Biochemist: Our nanobody covers a surface of UPF0310 protein H0W62_07230 made of a short helix and neighbouring loops and strands.

The target sequence is: MAKYFLICASRDHVLKGVTGGFAQAGHGRKDLISKPSKGDWLVFYSSKDKFENGIPLQKFTALGQVVDEEPYQPNTRDNFKPYRRNVKFKNSQEVEIRPLLARLTFIKNKKEWGFYFISGFREIAKEDFDIIKNAMK

The starting nanobody is: EVQLVESGGGLVQPGGSLTLSCAASGFTFSNYVMAWYRQAPGKKRELVAAISVGGRTFYMDSVKGRFTISRDNAKNSVYLQMNSLRAEDTAVYYCARWDDITSDYDSWGQGTLVTVSS

A model of the two together, with the target as the first chain:
């Protein structure tokens, strides 16, 4: 059975991943991005549009399916070697989170909804993933 | 056994400051999201602030800019610096360990009383 994961990243970092066909979690942590298996689904939430000096966005910005077996490190700058997965991203529209808050089961206290993203990576139920995916069509 | 012991509460005038401390034991402190919540008499508990393993923070809207949560993994401690205190901040403050799987607190301390007198 496929699993479903939510990753938090600024929109500009999500878009770099979409262009490059990859995903990272927790600024390149191996332990986080190793949790999804091949065929599992990722959805990206962006609280802001840019990593540095960004303004609020609060949108789901991309989704895709993991296509590799193991994490890898890219040939990039010597002092930053993030762990990544290869992802087949799906065509999607960005969607604001606020209209969905009442339906997302992992957000148990809607007044404090932002808290449920504090770890920046989490598994979510298929039902929650489907709500987000359908809204991003 | 998981233990969380809050301290630093007391009586303070409006506009004053307090620092709350929470000493943790019985678990690998550095692996957990830690939070401060509060409860005033006759009110529901409310999440005040939280800090993730990686140092990302959350604050309820009414305390943003006034309160600062921090952690010291070497001392197994989490702190809440409270500045510009208001009468509505009067409550018992609890340190809690958060469980992402259940989306709930799974351990908390005895609480420390903060009274802001007008």
């Amino acid at each position: 059975m496929a699993k479903y994961f939510l990753i938090c990243a600024s929109r500009d970092h999500v878009l770099k991943g979409v262009t490059g066909g990859f995903a990272q979690a927790g600024h390149g942590r191996k332990d986080l991005i190793s949790k999804p298996s091949k065929g599992d689904w990722l959805v990206f939430y962006s609280s802001k549009d840019k990593f540095e000096n960004g303004i609020p966005l609060q949108k789901f910005t991309a989704l895709g399916q993991v296509v590799d077996e193991e994490p890898y490190q890219p040939n990039t700058r010597d002092n930053f070697k993030p762990y990544r997965r290869n992802v087949k991203f799906k065509n999607s529209q960005e969607v604001e989170i606020r209209p969905l808050l009442a339906r997302l089961t992992f957000i148990k206290n809607k007044k404090e909804w932002g808290f449920y993203f504090i770890s920046g990576f989490r598994e979510i139920a298929k039902e929650d993933f489907d709500i987000i995916k359908n809204a991003m069509k | 056994e998981v233990q969380l012991v809050e301290s630093g509460g007391g009586l303070v005038q409006p506009g004053g400051s307090l620092t709350l401390s929470c000493a943790a034991s019985g678990f690998t402190f550095s692996n957990y999201v830690m939070a401060w919540y509060r409860q005033a008499p006759g009110k529901k508990r409310e999440l005040v602030a939280a800090i993730s393993v990686g140092g990302r923070t959350f604050y309820m809207d009414s305390v943003k800019g006034r309160f600062t949560i921090s952690r010291d993994n070497a001392k197994n401690s989490v702190y809440l610096q409270m500045n510009s205190l208001r009468a509505e901040d009067t409550a018992v403050y609890y340190c809690a360990r958060w469980d992402d799987i259940t989306s709930d607190y799974d351990s908390w301390g005895q609480g420390t009383l903060v009274t802001v007198s007008s």

Structural biologist: The structures and binding effects I describe are all computed predictions, with no laboratory measurement behind them. Numbering runs sequentially along each chain, without an antibody scheme. Each variant makes replacements in the best nanobody so far, the incumbent, and is compared with it.

Biochemist: V53, in CDR2, has no consistent target contact. Quick sanity check on V53E: gain, loss, or wash?

Structural biologist: A predicted wash, so the starting design stays. The nanobody docks differently, with E53 near target E112, a pairing of like charges that offers no obvious benefit.

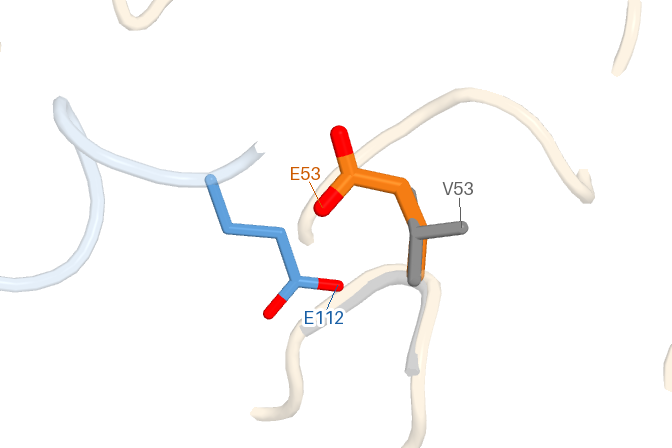
V53E near target E112, with the old binder overlaid on the new pose, the old side chain gray, the new orange and target residues blue. These views use one predicted model apiece and draw its polar contacts as dashes; the description keeps to bonds found in a majority of the models.

Biochemist: G54 in CDR2 lacks a steady partner, while D100 in CDR3 hydrogen-bonds to target S119. How's binding affected by G54L+D100Q?

Structural biologist: Negatively, in the prediction. No reliable pose emerges. Losing the negative charge at 100 may matter, but the two replacements can't be separated.

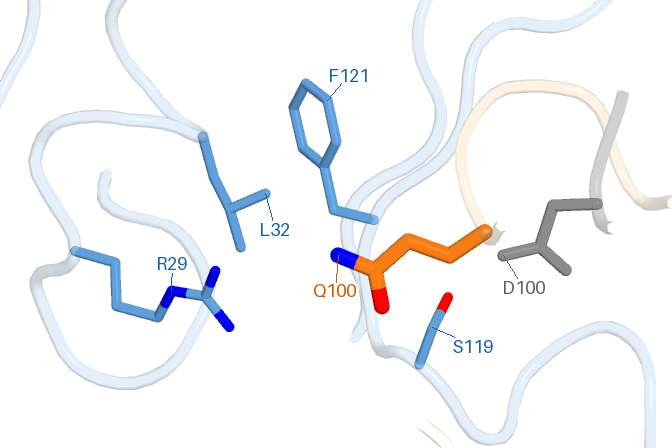
D100Q with target R29, L32, S119 and F121.

Biochemist: A50 in CDR2 and W98 in CDR3 rest against target F115, and S52 in CDR2 against target I118. What's A50W+S52I+W98L likely to do to binding?

Structural biologist: Likely diminish it greatly. The docking becomes uncertain. Enlarging two small residues while shrinking the tryptophan plausibly spoils the fit around those hydrophobic target side chains.

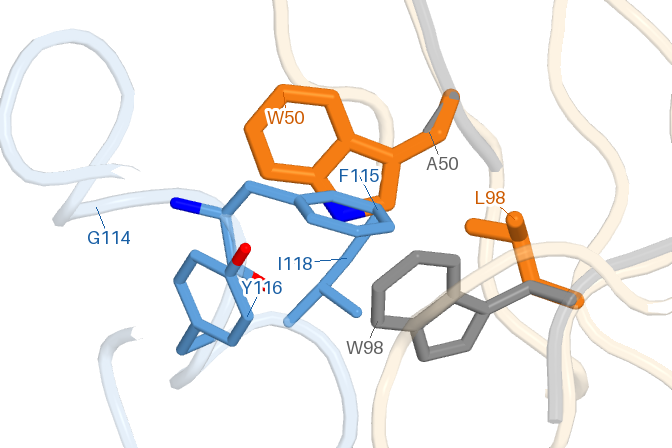
W98L and A50W, overlaid on the earlier pose, with target G114, F115, Y116 and I118.

Biochemist: F58 in CDR2 lies across target E112, G114 and F115, sharing that last partner with W98. Does binding survive F58I+W98L intact?

Structural biologist: No, it's predicted to weaken, leaving no dependable pose. Smaller aliphatic side chains probably can't reproduce the broad surfaces of the two aromatics.

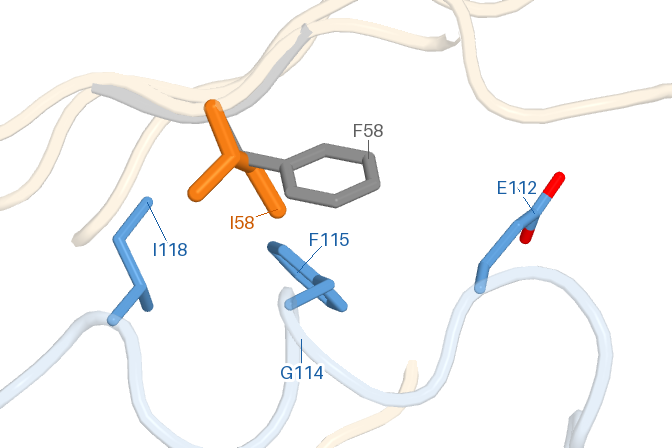
F58I, overlaid on the earlier pose, with target E112, G114, F115 and I118.

Biochemist: G54 and CDR3's I101 make no lasting contact, and T102 has a backbone hydrogen bond with target K108. Is complex formation favoured or disfavoured by G54I+I101T+T102N?

Structural biologist: Favoured, as modelled, and this becomes the incumbent. I54 grazes target H27 and R29, T101 grazes target R122, and N102 keeps the backbone bond. Such light contacts don't clearly explain the gain or single out a replacement.

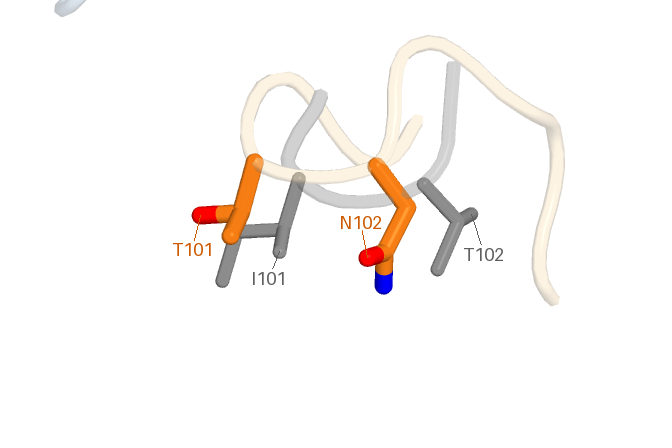
T102N and I101T, with no target residue close enough to draw.

Biochemist: Now V53 brushes target R29, while D100 hydrogen-bonds to target S119 and has a backbone bond with R122. Would the V53E+D100E variant bind better or worse than the incumbent?

Structural biologist: Better, by prediction, so both carry forward. E53 lies against target S119, hydrogen-bonding to it and to the G120 backbone. E100 forms a salt bridge with target R122, perhaps thanks to its longer reach. S52 gains a bond to the target's I118 backbone, I54 meets target G26, and F58 reaches target I118. Meanwhile V33 leaves I118, and L47 and N102 lose backbone bonds with target E112 and K108. Since V53E alone is neutral in the starting design, its value may depend on its neighbours.

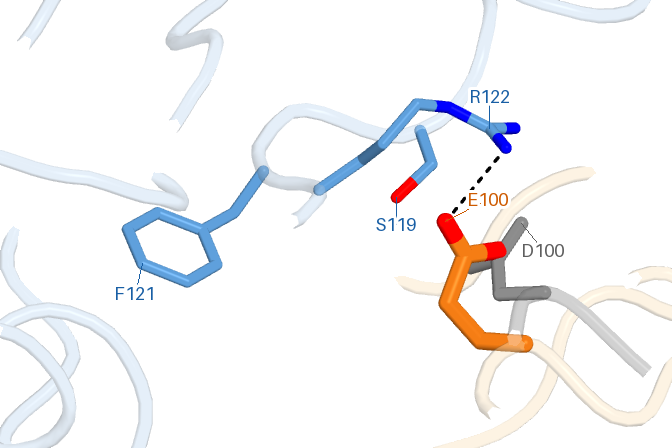
D100E with target S119, F121 and R122.

Biochemist: R56 in CDR2 hydrogen-bonds to target S47 and leans on target I118. Quick check on R56Y: gain, loss, or wash?

Structural biologist: A predicted loss. Tyrosine keeps the I118 contact, and binder M60 now meets target E112, but the S47 bond disappears. A rigid ring may be unable to reach where flexible arginine does.

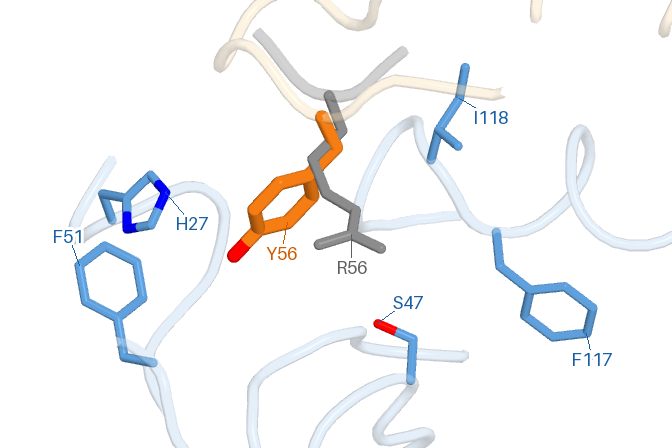
R56Y with target H27, S47, F51, F117 and I118.

Biochemist: A50 touches target F115, E53 bonds to target S119 and G120, and I54 sits against target G26 and H27. How's binding affected by A50V+E53T+I54N?

Structural biologist: Very negatively, as computed. In a changed pose, V50 contacts target F115 and I118, while T53 hydrogen-bonds to target E112 and N54 just reaches it. The former loop contacts may be what orients CDR2.

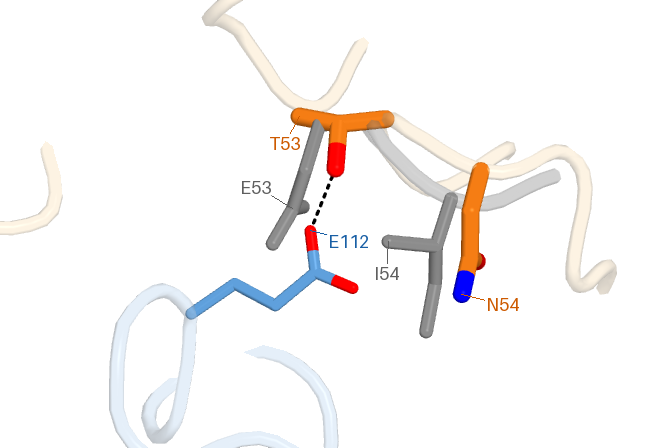
E53T and I54N with target E112, the old binder overlaid on the new pose.

Biochemist: S52 bonds to the target's I118 backbone, F58 spans target E112, G114, F115 and I118, and N102 skims target K108. What's S52G+F58L+N102H likely to do to binding?

Structural biologist: Likely reduce it sharply. There's no trustworthy pose to inspect, but removing both the serine hydroxyl and the aromatic ring could loosen the hold around target I118.

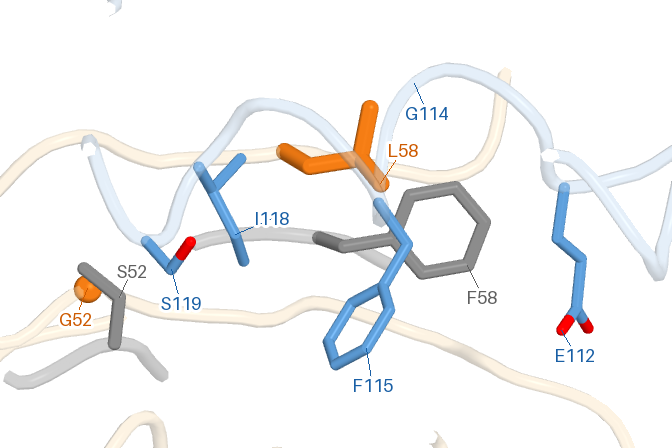
F58L and S52G with target E112, G114, F115, I118 and S119.

Biochemist: Take N102 alone, with its faint contact to target K108. Does binding survive N102Y intact?

Structural biologist: No, predicted binding weakens greatly. Y102 makes a backbone hydrogen bond with K108, so the contacts don't explain the drop.

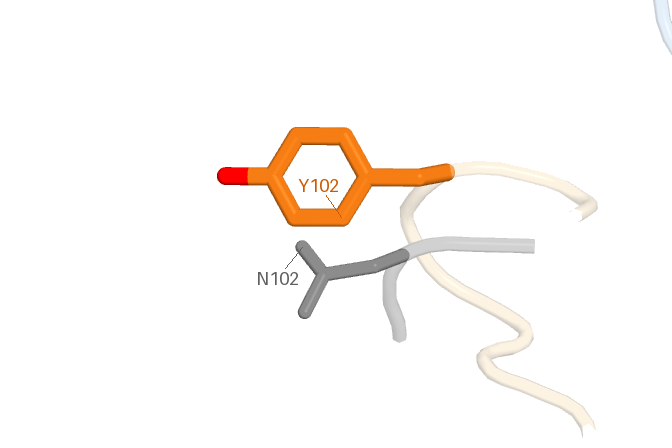
N102Y, with no target residue near enough to show.

Biochemist: I54 covers target G26 and H27, and E100 pairs with target R122. Is complex formation favoured or disfavoured by I54Q+E100G?

Structural biologist: Strongly disfavoured in the prediction, with no settled placement. Glycine can't form the salt bridge and may loosen CDR3, though the polar replacement at 54 could also contribute.

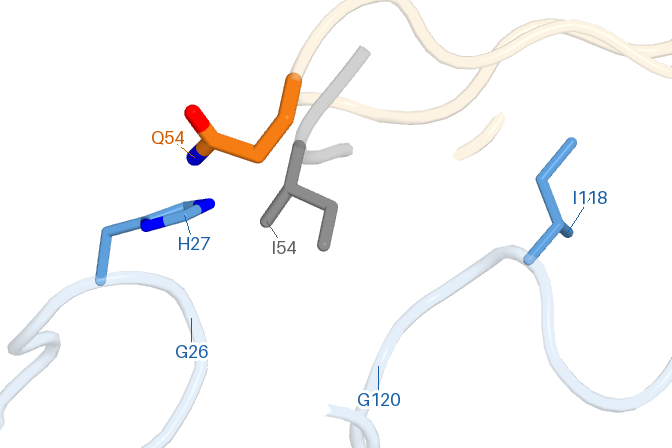
I54Q with target G26, H27, I118 and G120.

Biochemist: F58 lies along the target helix, and E100 has that salt bridge. Would the F58L+E100D variant bind better or worse than the incumbent?

Structural biologist: Much worse, as modelled. L58 retains target F115 and I118 but loses E112 and G114, and D100 hardly reaches target R122. Both replacements look conservative, which suggests that reach and shape matter beyond charge and hydrophobicity.

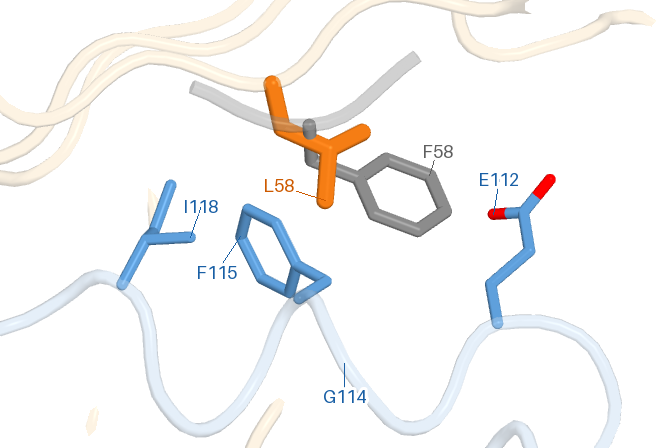
F58L with target E112, G114, F115 and I118.

Biochemist: Y105 in CDR3 only grazes target F115. Quick sanity check on Y105L: gain, loss, or wash?

Structural biologist: A computed loss. L105 has no regular target contact, although E100 gains a hydrogen bond to target S119, and S103 one to target R122. The tyrosine might support CDR3's shape, but the contacts leave the cause unclear.

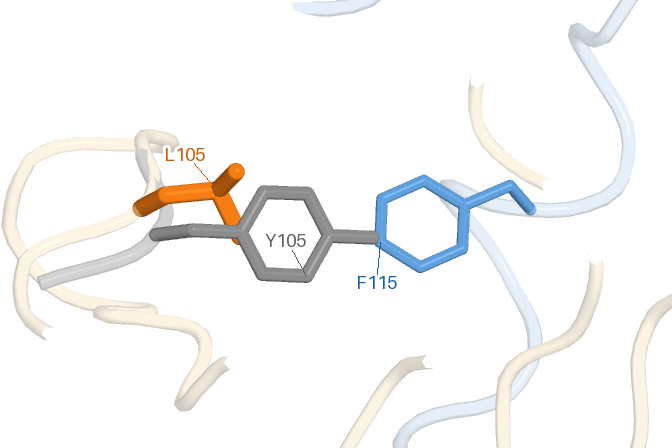
Y105L with target F115.

Biochemist: S52 and E53 hydrogen-bond along the target loop from I118 to G120. How's binding affected by S52Y+E53D?

Structural biologist: It's predicted to suffer badly, and the pose is unresolved. Tyrosine may crowd the loop, while aspartate may fall short of glutamate's partners.

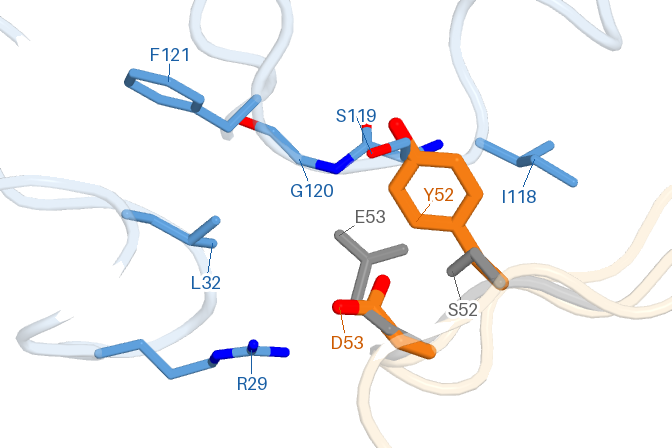
S52Y+E53D, overlaid on the earlier pose, with target residues including I118, S119 and G120.

Biochemist: I51 in CDR2 makes only glancing contact with target I118. What's I51Y likely to do to binding?

Structural biologist: Likely enhance it, and this variant becomes the incumbent. Y51 still only skims I118, but I54 gains a backbone hydrogen bond with target H27. The benefit may be indirect, through the positioning of CDR2.

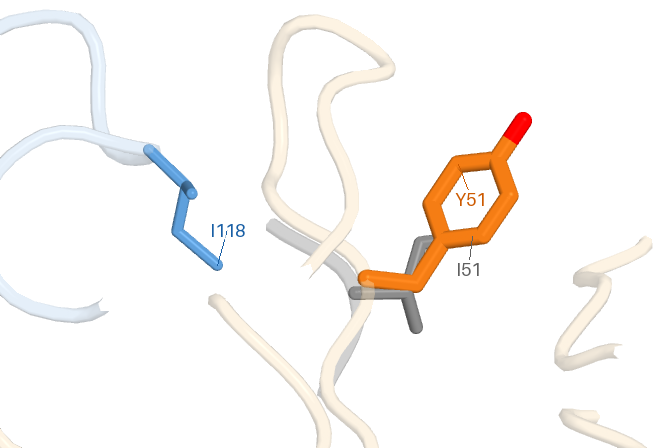
I51Y with target I118.

Biochemist: V33 in CDR1 meets target F115, I54 contacts target G26, H27 and G120, and F58 still covers the helix. Does binding survive V33I+I54S+F58L intact?

Structural biologist: No, it's expected to weaken severely. The pose shifts: I33 stays on target F115, S54 hydrogen-bonds to target E112, and L58 contacts target F115, I118 and S119. Reduced hydrophobic bulk at 54 and 58 may let CDR2 slip.

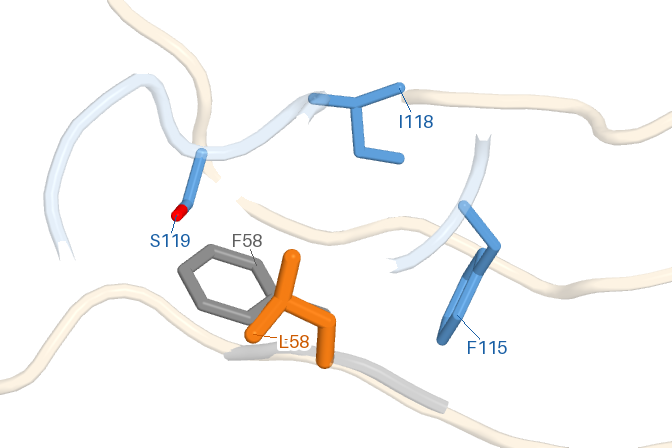
F58L with target F115, I118 and S119, the old binder overlaid on the new pose.

Biochemist: S52 nestles against target I118 and bonds to its backbone, while Y105 brushes target F115. Is complex formation favoured or disfavoured by S52Y+Y105L?

Structural biologist: Heavily disfavoured, by prediction, with no credible docking. Y105L alone costs less in the previous incumbent, so bulk at 52 probably adds to the damage.

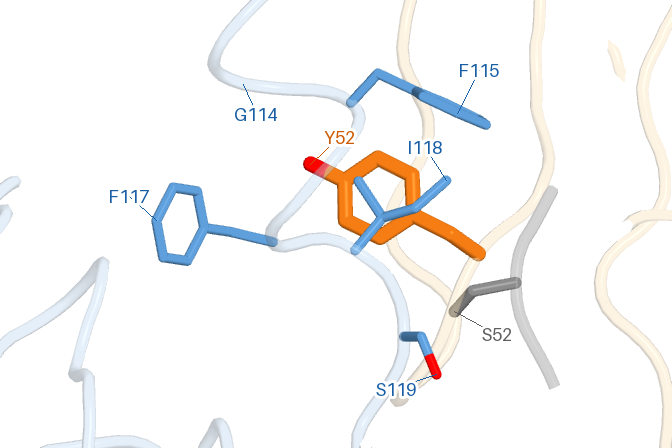
S52Y, overlaid on the earlier pose, with target residues including F115, I118 and S119.

Biochemist: A50 and F58 both contact target F115, and E100 now engages target S119 as well as R122. Would the A50P+F58N+E100D variant bind better or worse than the incumbent?

Structural biologist: Far worse, as computed, and its placement is uncertain. Proline could distort the backbone, asparagine gives up the aromatic surface, and aspartate shortens the acid's reach. Any of these could be responsible.

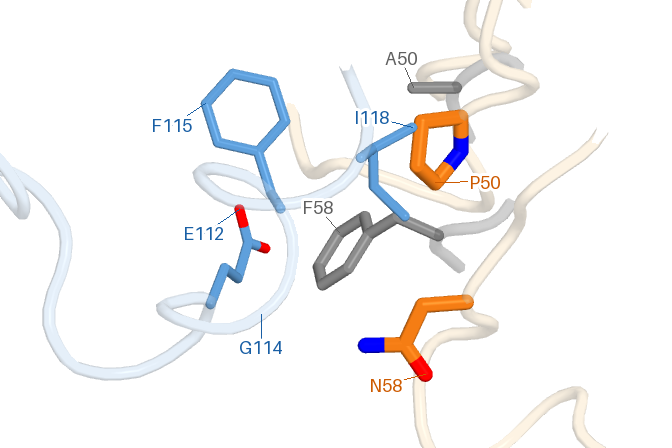
F58N and A50P with target E112, G114, F115 and I118.

Biochemist: Which design comes out best overall?

Structural biologist: The one carrying I51Y+V53E+G54I+D100E+I101T+T102N. Its predicted binding is far better than the starting design's, and its interface is modelled with confidence.

Its sequence is: EVQLVESGGGLVQPGGSLTLSCAASGFTFSNYVMAWYRQAPGKKRELVAAYSEIGRTFYMDSVKGRFTISRDNAKNSVYLQMNSLRAEDTAVYYCARWDETNSDYDSWGQGTLVTVSS

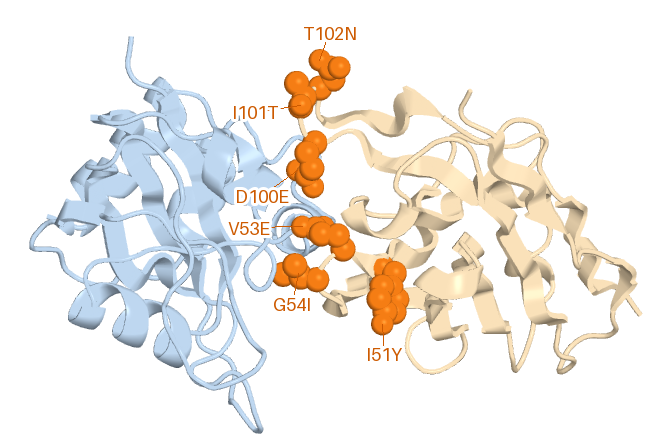
The whole final complex, with the target pale blue, the binder pale orange and side chains that differ from the start as orange spheres.

Biochemist: So what does this target want from a binder?

Structural biologist: The predictions favour a hydrophobic centre around target F115 and I118, edged with polar contacts. Binder V33, framework L47, A50, F58 and W98 surround F115, while binder S52, R56 and F58 meet I118. The preferred pattern is aromatic at 58 and 98, small at 50, serine at 52 for the hydrogen bond to the target backbone, and arginine at 56.

At the edge, they favour glutamate at 53 for target S119 and G120, glutamate at 100 for target S119 and R122, and isoleucine at 54 against target G26 and H27. These arrive in combined replacements, so their individual shares are uncertain. Single replacements support tyrosine at 51 and 105, despite little direct contact.

The predictions argue against tyrosine at 56 or 102. With less certainty about each position, they also disfavour combinations that enlarge 50 or 52, shorten the glutamates, make 54 polar, or remove the rings at 58 and 98.